Student: Which surface of the target does this antibody cover? The target is the nucleotidyltransferase domain-containing protein from Halobacteria, possibly just one domain of it, and the binder is an antibody Fv with a heavy chain (HC) and a light chain (LC).
Target sequence: MRLSETNLRRLRDLCLEHYREEESNIRSIILYGGAAKNFVGDEHEPGDFDLNVFFSDQASISSTHGRPEIIGEYDDLEVEVMRNRVPDGMSVRQYVEAQDSKRWRRIREEPIVCIYPGIKRETWE
Starting design, HC and LC: VH: QVQLVQSGAEVKKPGASVKLSCKASGYRLKRVYIHWVRQAPGQSLEWLGWILLKNGNTQYSQKFQDRVTITRDTSARTSYMELSSLRSGDTAVYFCARTEYVGAYVILGYWGKGTLVTVSS VL: DIQMTQSPDSLAVSLGERATINCKSSQSLLDSNKGRNALAWYQQKPGQPPKVLIYWASRRLSGVPDRFSASGSGTDFTLTISSLQAADVAVYYCHQSLNGRFTFGQGTKVEIK

Structure prediction before any mutation:
Amino acid sequence: MRLSETNLRRLRDLCLEHYREEESNIRSIILYGGAAKNFVGDEHEPGDFDLNVFFSDQASISSTHGRPEIIGEYDDLEVEVMRNRVPDGMSVRQYVEAQDSKRWRRIREEPIVCIYPGIKRETWE
Amino acid sequence: QVQLVQSGAEVKKPGASVKLSCKASGYRLKRVYIHWVRQAPGQSLEWLGWILLKNGNTQYSQKFQDRVTITRDTSARTSYMELSSLRSGDTAVYFCARTEYVGAYVILGYWGKGTLVTVSS
Amino acid sequence: DIQMTQSPDSLAVSLGERATINCKSSQSLLDSNKGRNALAWYQQKPGQPPKVLIYWASRRLSGVPDRFSASGSGTDFTLTISSLQAADVAVYYCHQSLNGRFTFGQGTKVEIK
Repeated sequence: MRLSETNLRRLRDLCLEHYREEESNIRSIILYGGAAKNFVGDEHEPGDFDLNVFFSDQASISSTHGRPEIIGEYDDLEVEVMRNRVPDGMSVRQYVEAQDSKRWRRIREEPIVCIYPGIKRETWE
Repeated sequence: QVQLVQSGAEVKKPGASVKLSCKASGYRLKRVYIHWVRQAPGQSLEWLGWILLKNGNTQYSQKFQDRVTITRDTSARTSYMELSSLRSGDTAVYFCARTEYVGAYVILGYWGKGTLVTVSS
Repeated sequence: DIQMTQSPDSLAVSLGERATINCKSSQSLLDSNKGRNALAWYQQKPGQPPKVLIYWASRRLSGVPDRFSASGSGTDFTLTISSLQAADVAVYYCHQSLNGRFTFGQGTKVEIK
């Protein structure tokens, strides 16, 4: 199965509904992992839907420091979120480049797709 | 589509044990919990426990922990529930249910049709 | 285990009238990490397994009619059916899921008066 823009809009909407109390503080929602690879050309089916959600510093939520949170299901796969609170004055790209964990190094080297505020390949916001 | 297929009805005498099965299919999720819940005729739902199919970890209701054992066969995507030292009060329909994630909340979203266990003296 | 007590045990309400079901837990259901209460409401019709109506104490599951609403926090929770319909005749259960341990209330049977 190949993911479409309609599928990405559904994932975006699920994520926005989950965080509706903080929607004005969401800077971007980024699809990564197998689903992002599938959308950009790889025929491999994803095992889940992996999202990074980037919030402004004004959000009342904390960044994820452990396992992703499962926020729901889409197409019988888990939708997993890593929350990221971006300091004021920093772009999402700058924030991502400043992360030095093994997980972030891998994410930066693989395809990503911004799905909020708009669908764009290979951009963080 | 998710399906939970349960084993057939059982008739047991007091003091015996019963082992029920629940085969889960139609899902691709990595972390699937199977819950066991019973309901005596005309009575409330009672949670018995859950098992995580991936690794076999269990949690049991305090009321039933001394008599219930929940196991799994990962290759068959099947959970088993054994209730020992049966008494007439254990006559009930025994359901298995699978978790569903909604808004970072875990609900029992998929249910089997239930297995009637009758304990008669 | 956390005890869940519903009131009333049964309720007869005229069509179009309001039905109110209360649920009380023996301890707070607040999930401090998420700031939300780990309480759900289930509906069970005869011969059927239960289905969820409400999660996180007040959020309706997709497809659940607007006449169902719920509120509460800590230990006291309420399910309201604003205008009872024939299809709403069922047993309603509150259900807690705090800390990986689960408890149903004893149920409230709702009937047409």

Tutor: A largely acidic one, made of strands and the loops beside them. Numbering runs sequentially along each chain. In the starting design, HC Arg28 pairs with target Glu45 and Asp75, HC Lys30 with Asp48, HC Arg98 with Glu73, and LC Arg36 and Arg59 with Glu21. Between the charges, HC Leu29 lies against target Leu77, and HC Tyr101 covers Ile70, Gly72 and Glu73. Everything here about structure and binding is computed by structure prediction; none of it has been measured.

Student: Take HC Gly103, in CDR-H3, whose backbone hydrogen-bonds with the backbone of target Ile71. What does G103S do?

Tutor: It comes out ahead in the prediction, so Ser103 joins the working design. The bond to Ile71 stays, and the new side chain contacts target His18 and hydrogen-bonds to it, as does the Ser103 backbone. A small polar group probably suits this spot beside a histidine.

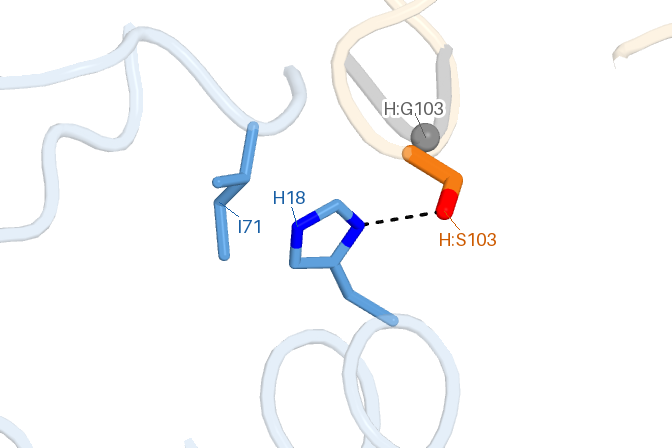
HC G103S, with the old side chain in gray, the new one in orange and target His18 and Ile71 in blue. Throughout, dashed lines are the polar contacts of just the one model drawn; a bond that most other predictions lack is treated as absent in the text.

Student: HC Glu100, also in CDR-H3, sits near target Glu73, acid beside acid. Does E100Q help?

Tutor: Computed binding hardly moves, and Glu100 stays. Gln100 removes the negative charge but only grazes Glu73. With so little contact, there is probably not much to gain from this replacement alone.

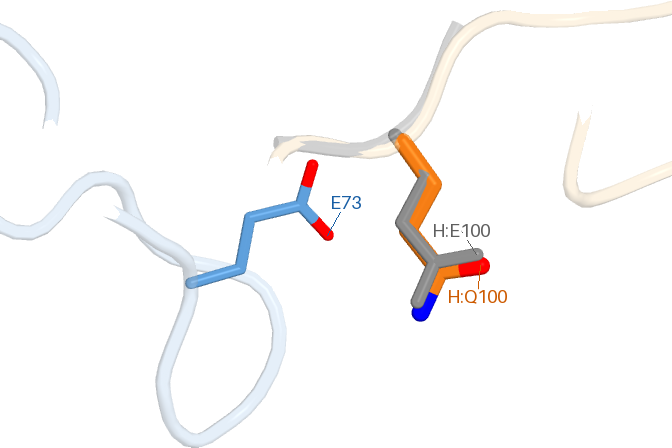
HC E100Q beside target Glu73.

Student: The next variant has two replacements, K30R in CDR-H1 and S103A in CDR-H3, both HC. Lys30 pairs with target Asp48 and touches Gly47.

Tutor: It falls far behind in the prediction, and neither replacement is kept. The model no longer places either residue reliably against the target. Arg30 keeps the positive charge, while Ala103 cannot make the side-chain hydrogen bond to His18. That loss may matter, but the pair was tested together, so the blame can't be divided.

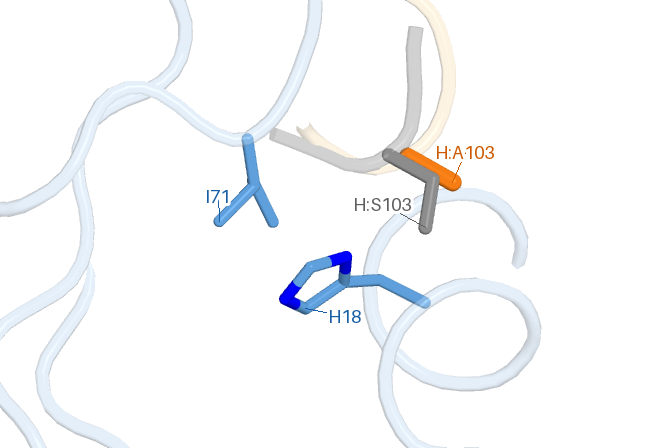
HC S103A, one of the two replacements, near target His18 and Ile71.

Student: Now CDR-L1, with LC N33D and K34Y together. Asn33 has no steady contact, and Lys34 rests against target Glu69.

Tutor: The modelled interaction stays about as strong, so both original residues remain. Asp33 still touches nothing steadily. Tyr34 reaches His18 and Glu69 and hydrogen-bonds to Glu69, but HC Ala104 loses its contact with Glu69, and LC Arg59 loses a hydrogen bond to the His18 backbone. Gains and losses may roughly cancel.

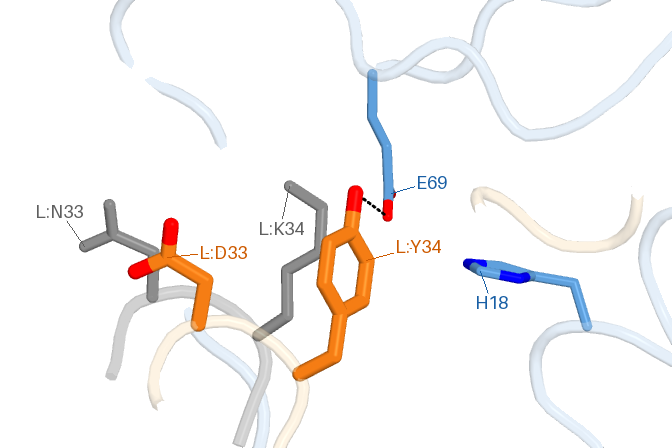
LC N33D and K34Y, near target His18 and Glu69.

Student: HC R31H and N57E come next, also as a pair. Arg31, in CDR-H1, lies near target Arg67 and hydrogen-bonds to Glu78 through its backbone. Asn57, in CDR-H2, makes no steady contact.

Tutor: This variant comes out ahead, and both replacements are carried forward. His31 keeps the backbone bond, adds a side-chain hydrogen bond to Glu78 and lies against Ile70. Moving a full positive charge away from Arg67 may help too. Glu57 still has no steady contact, but without separate tests, His31 can't take all the credit.

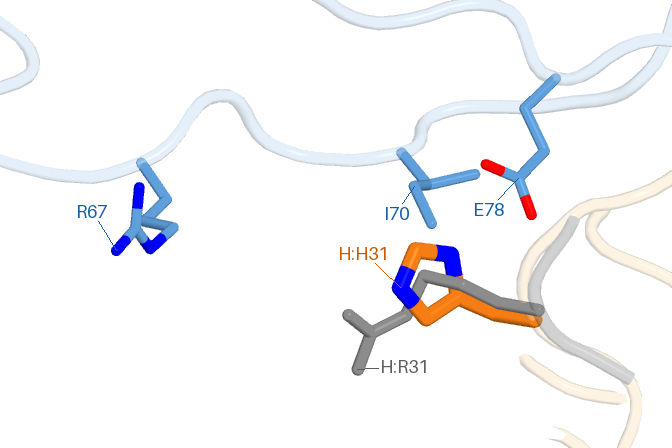
HC R31H near target Arg67, Ile70 and Glu78.

Student: Back to HC Ser103. Would S103F, with its large aromatic ring, find more to hold?

Tutor: It finds more surface, yet the modelled interaction gets much weaker, so Ser103 stays. Phe103 touches target Leu14, Glu17 and His18, and its backbone bonds to His18 and Ile71 survive. The side-chain hydrogen bond to His18 is gone, and LC Arg59 no longer lies against Arg20. The ring is probably too bulky and too greasy here.

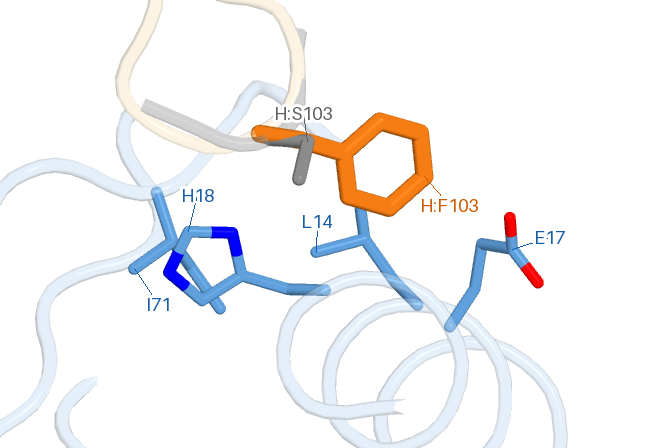
HC S103F near target Leu14, Glu17, His18 and Ile71.

Student: What about S103K? Lysine is polar, and Glu17 is nearby.

Tutor: Computed binding goes down sharply, and Ser103 is kept. The model finds no dependable placement for Lys103, so its contacts can't be read. Lysine can hydrogen-bond, but its long chain may not fit where a short serine does.

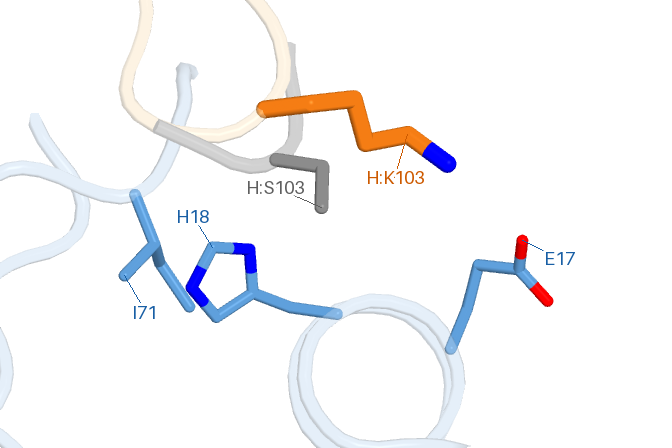
HC S103K near target Glu17, His18 and Ile71.

Student: Let's move to HC Tyr101, in CDR-H3. Its side chain covers Ile70, Gly72 and Glu73, and its backbone bonds to Glu73. What does Y101S do?

Tutor: It drops far behind in the prediction, and Tyr101 stays. Ser101 touches only Gly72. HC Tyr105 moves onto Ile70 and LC Arg36 onto His18, but HC Arg28 loses its salt bridge with Asp75, and Ser103 loses its backbone bond to His18. Serine is probably too small to replace the broad aromatic contact.

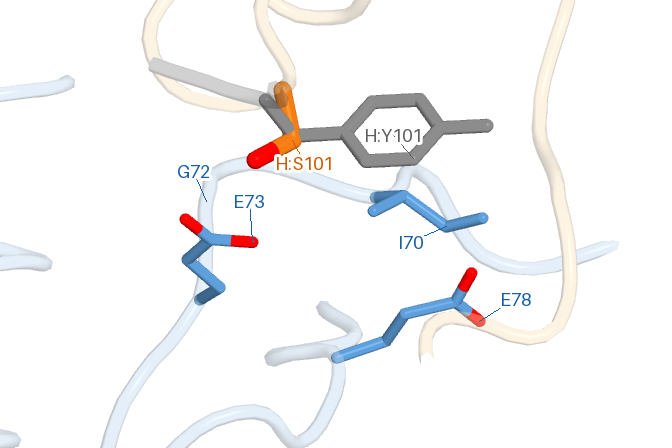
HC Y101S near target Ile70, Gly72, Glu73 and Glu78.

Student: S103G puts the original glycine back, but now alongside His31 and Glu57. Does that matter?

Tutor: It does: the variant lands far behind, so Ser103 remains. Gly103 keeps its backbone bonds to His18 and Ile71 and loses only the side chain's hydrogen bond and contact with His18. That loss fits the direction of the change, though the contacts don't explain why the drop is so large.

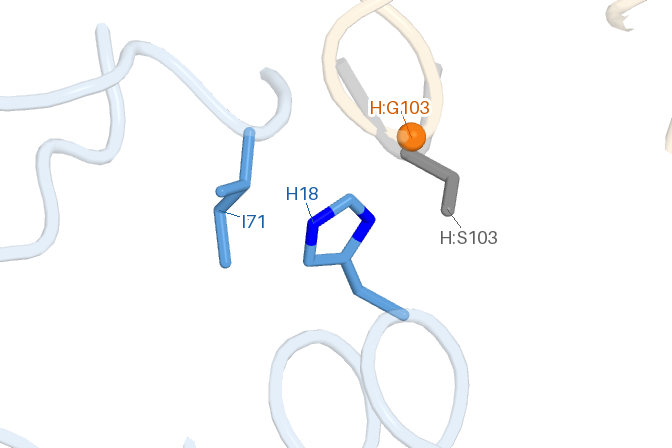
HC S103G near target His18 and Ile71.

Student: HC Leu29, in CDR-H1, lies against target Glu73, Leu77 and Glu78. Could L29Y add a hydrogen bond there?

Tutor: The modelled interaction becomes far weaker, and Leu29 stays. Tyr29 has no trustworthy position in the model, so nothing can be said about new bonds. A larger, more polar side chain may simply fit poorly beside Leu77.

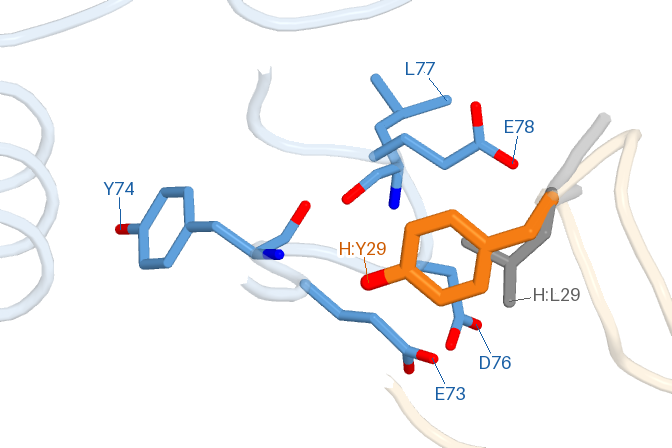
HC L29Y, laid onto the earlier design's pose, near target Glu73, Tyr74, Asp76, Leu77 and Glu78.

Student: HC Val106, in CDR-H3, makes no steady contact with the target. What happens with V106K?

Tutor: It comes out ahead, and Lys106 enters the working design. Lys106 doesn't make a steady contact either. The one recorded shift is that HC Glu100 is no longer held so close to Glu73. An extra positive charge facing an acidic surface may help from a distance, but the contacts don't show it.

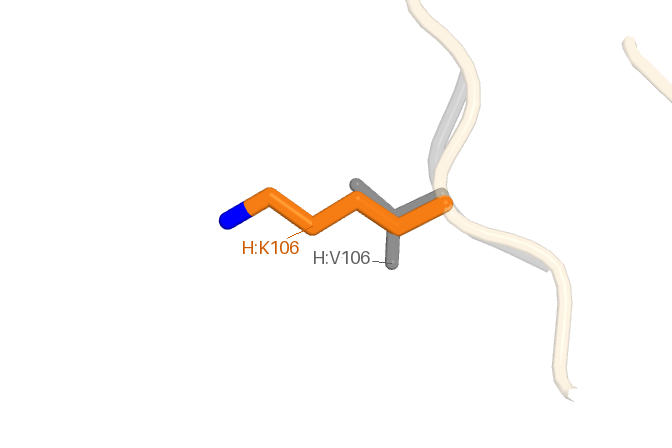
HC V106K, with no target residue close enough to be drawn.

Student: HC Ala104 touches target Glu69, and its backbone bonds with that of Ile71. Is there room for A104L?

Tutor: Apparently not, as computed binding falls steeply and Ala104 is kept. Leu104 can't be placed with confidence. The likeliest reason is size, since alanine sits right against the strand.

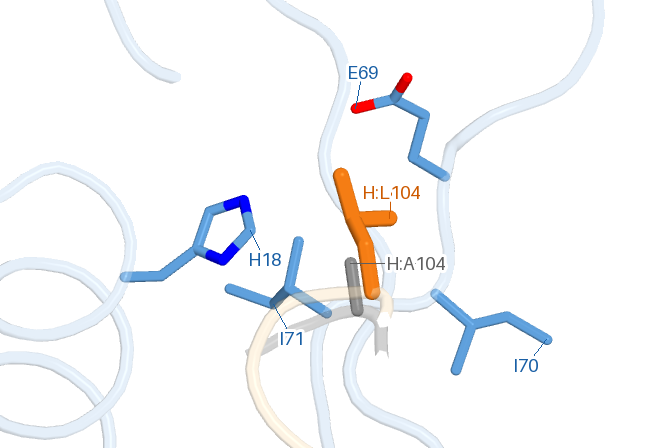
HC A104L near target His18, Glu69, Ile70 and Ile71.

Student: Would A104Y do any better, with a hydroxyl that could reach a polar partner?

Tutor: No, it too ends up far behind, and Ala104 stays. Tyr104 has no reliable placement. Being bigger still than leucine, it fits the same inference about limited space.

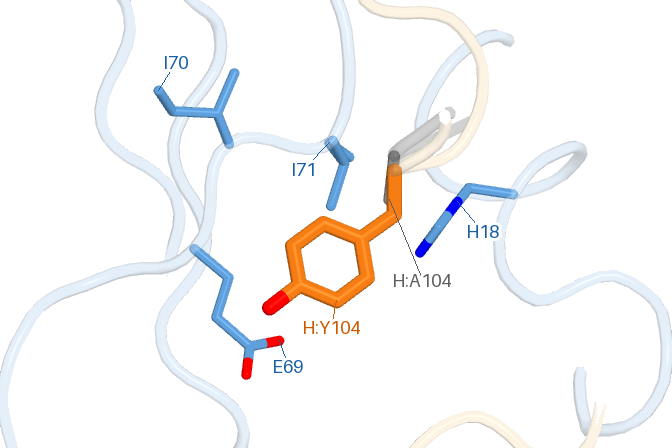
HC A104Y near target His18, Glu69, Ile70 and Ile71.

Student: Can we try L29Y again, now that Lys106 is present? Leu29 also touches Asp76 here and shares a backbone bond with it.

Tutor: It is again far behind in the prediction, and Leu29 holds its place. This time Tyr29 can be placed: it hydrogen-bonds to Glu73 and touches Glu78, but loses Leu77 and Asp76. HC Arg28 and Lys30 also lose backbone bonds, to Asp76 and Glu78. One new hydrogen bond probably doesn't repay the lost greasy contact and those bonds.

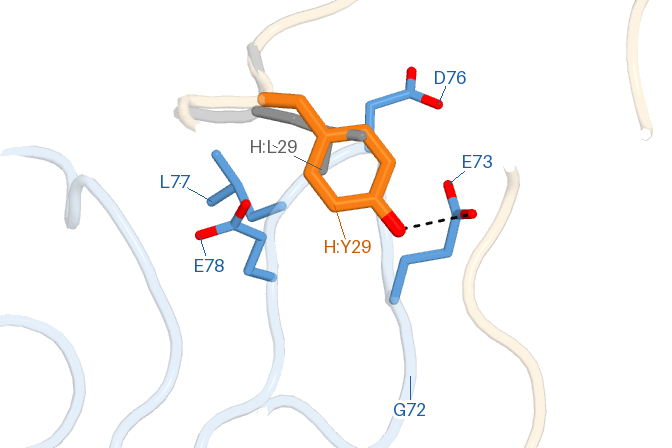
HC L29Y in the later working design, near target Gly72, Glu73, Asp76, Leu77 and Glu78.

Student: What if HC E100Q returns, paired with LC K34Q? Lys34 now forms a salt bridge with target Glu69.

Tutor: Computed binding goes up, and both replacements are adopted. Gln34 exchanges the salt bridge for a hydrogen bond to Glu69, while Gln100, like Glu100 before it, only skims Glu73. Ser103 loses some contact with His18 but keeps its hydrogen bonds. These contacts don't explain the gain, and the pair can't be separated, though E100Q alone made little difference in an earlier background.

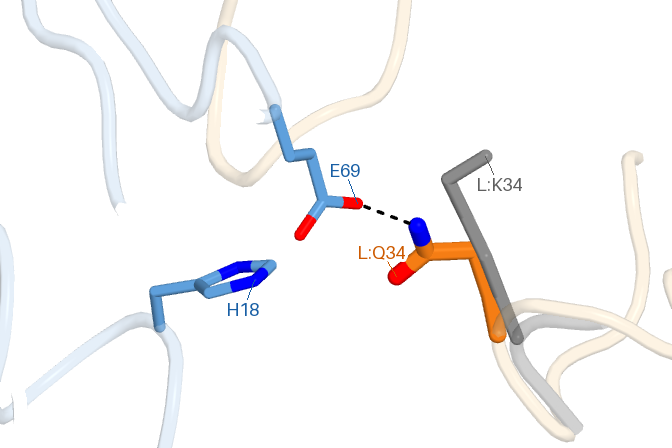
LC K34Q, one of the two replacements, near target His18 and Glu69.

Student: Which design is best overall, and how does it compare with the start?

Tutor: It is this last one, carrying HC R31H, N57E, E100Q, G103S and V106K, plus LC K34Q. It comes out far ahead of the starting design in the prediction.
Final design, HC and LC: VH: QVQLVQSGAEVKKPGASVKLSCKASGYRLKHVYIHWVRQAPGQSLEWLGWILLKNGETQYSQKFQDRVTITRDTSARTSYMELSSLRSGDTAVYFCARTQYVSAYKILGYWGKGTLVTVSS VL: DIQMTQSPDSLAVSLGERATINCKSSQSLLDSNQGRNALAWYQQKPGQPPKVLIYWASRRLSGVPDRFSASGSGTDFTLTISSLQAADVAVYYCHQSLNGRFTFGQGTKVEIK

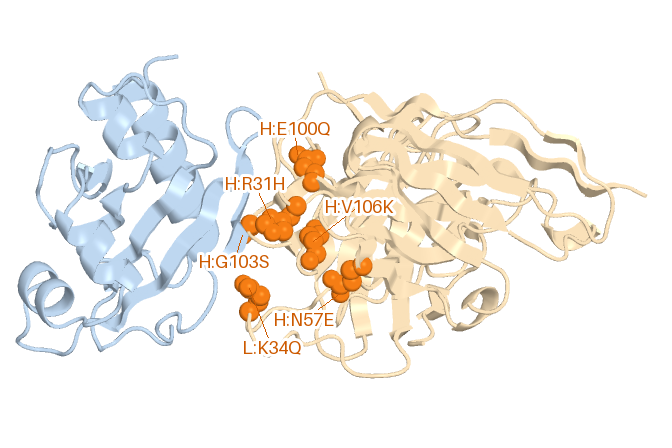
The whole final complex, with the target in pale blue, the binder in pale orange and the side chains that differ from the start as orange spheres.

Student: So what does this target want from a binder?

Tutor: The predictions favor positive charge around the acidic rim: HC Arg28, Lys30 and Arg98, with LC Arg36 and Arg59. Most of these were never varied, and K30R was tried only alongside S103A, so their value is inferred from their contacts.

In the middle, the needs are more specific. HC position 29 favors leucine against Leu77, and tyrosine fails there twice. Position 101 favors a broad aromatic side chain over serine. Position 103 favors serine, small and able to hydrogen-bond to His18: glycine, phenylalanine and lysine all do much worse, as does alanine in its paired test. Position 104 favors alanine, so avoid bulk there.

Other lessons are looser. Histidine at HC 31 looks useful beside Glu78, but it arrived with N57E. Glutamine at LC 34 can bond to Glu69, but it arrived with E100Q. Lysine at HC 106 helps in the prediction without touching the target, a reminder that contacts don't explain everything.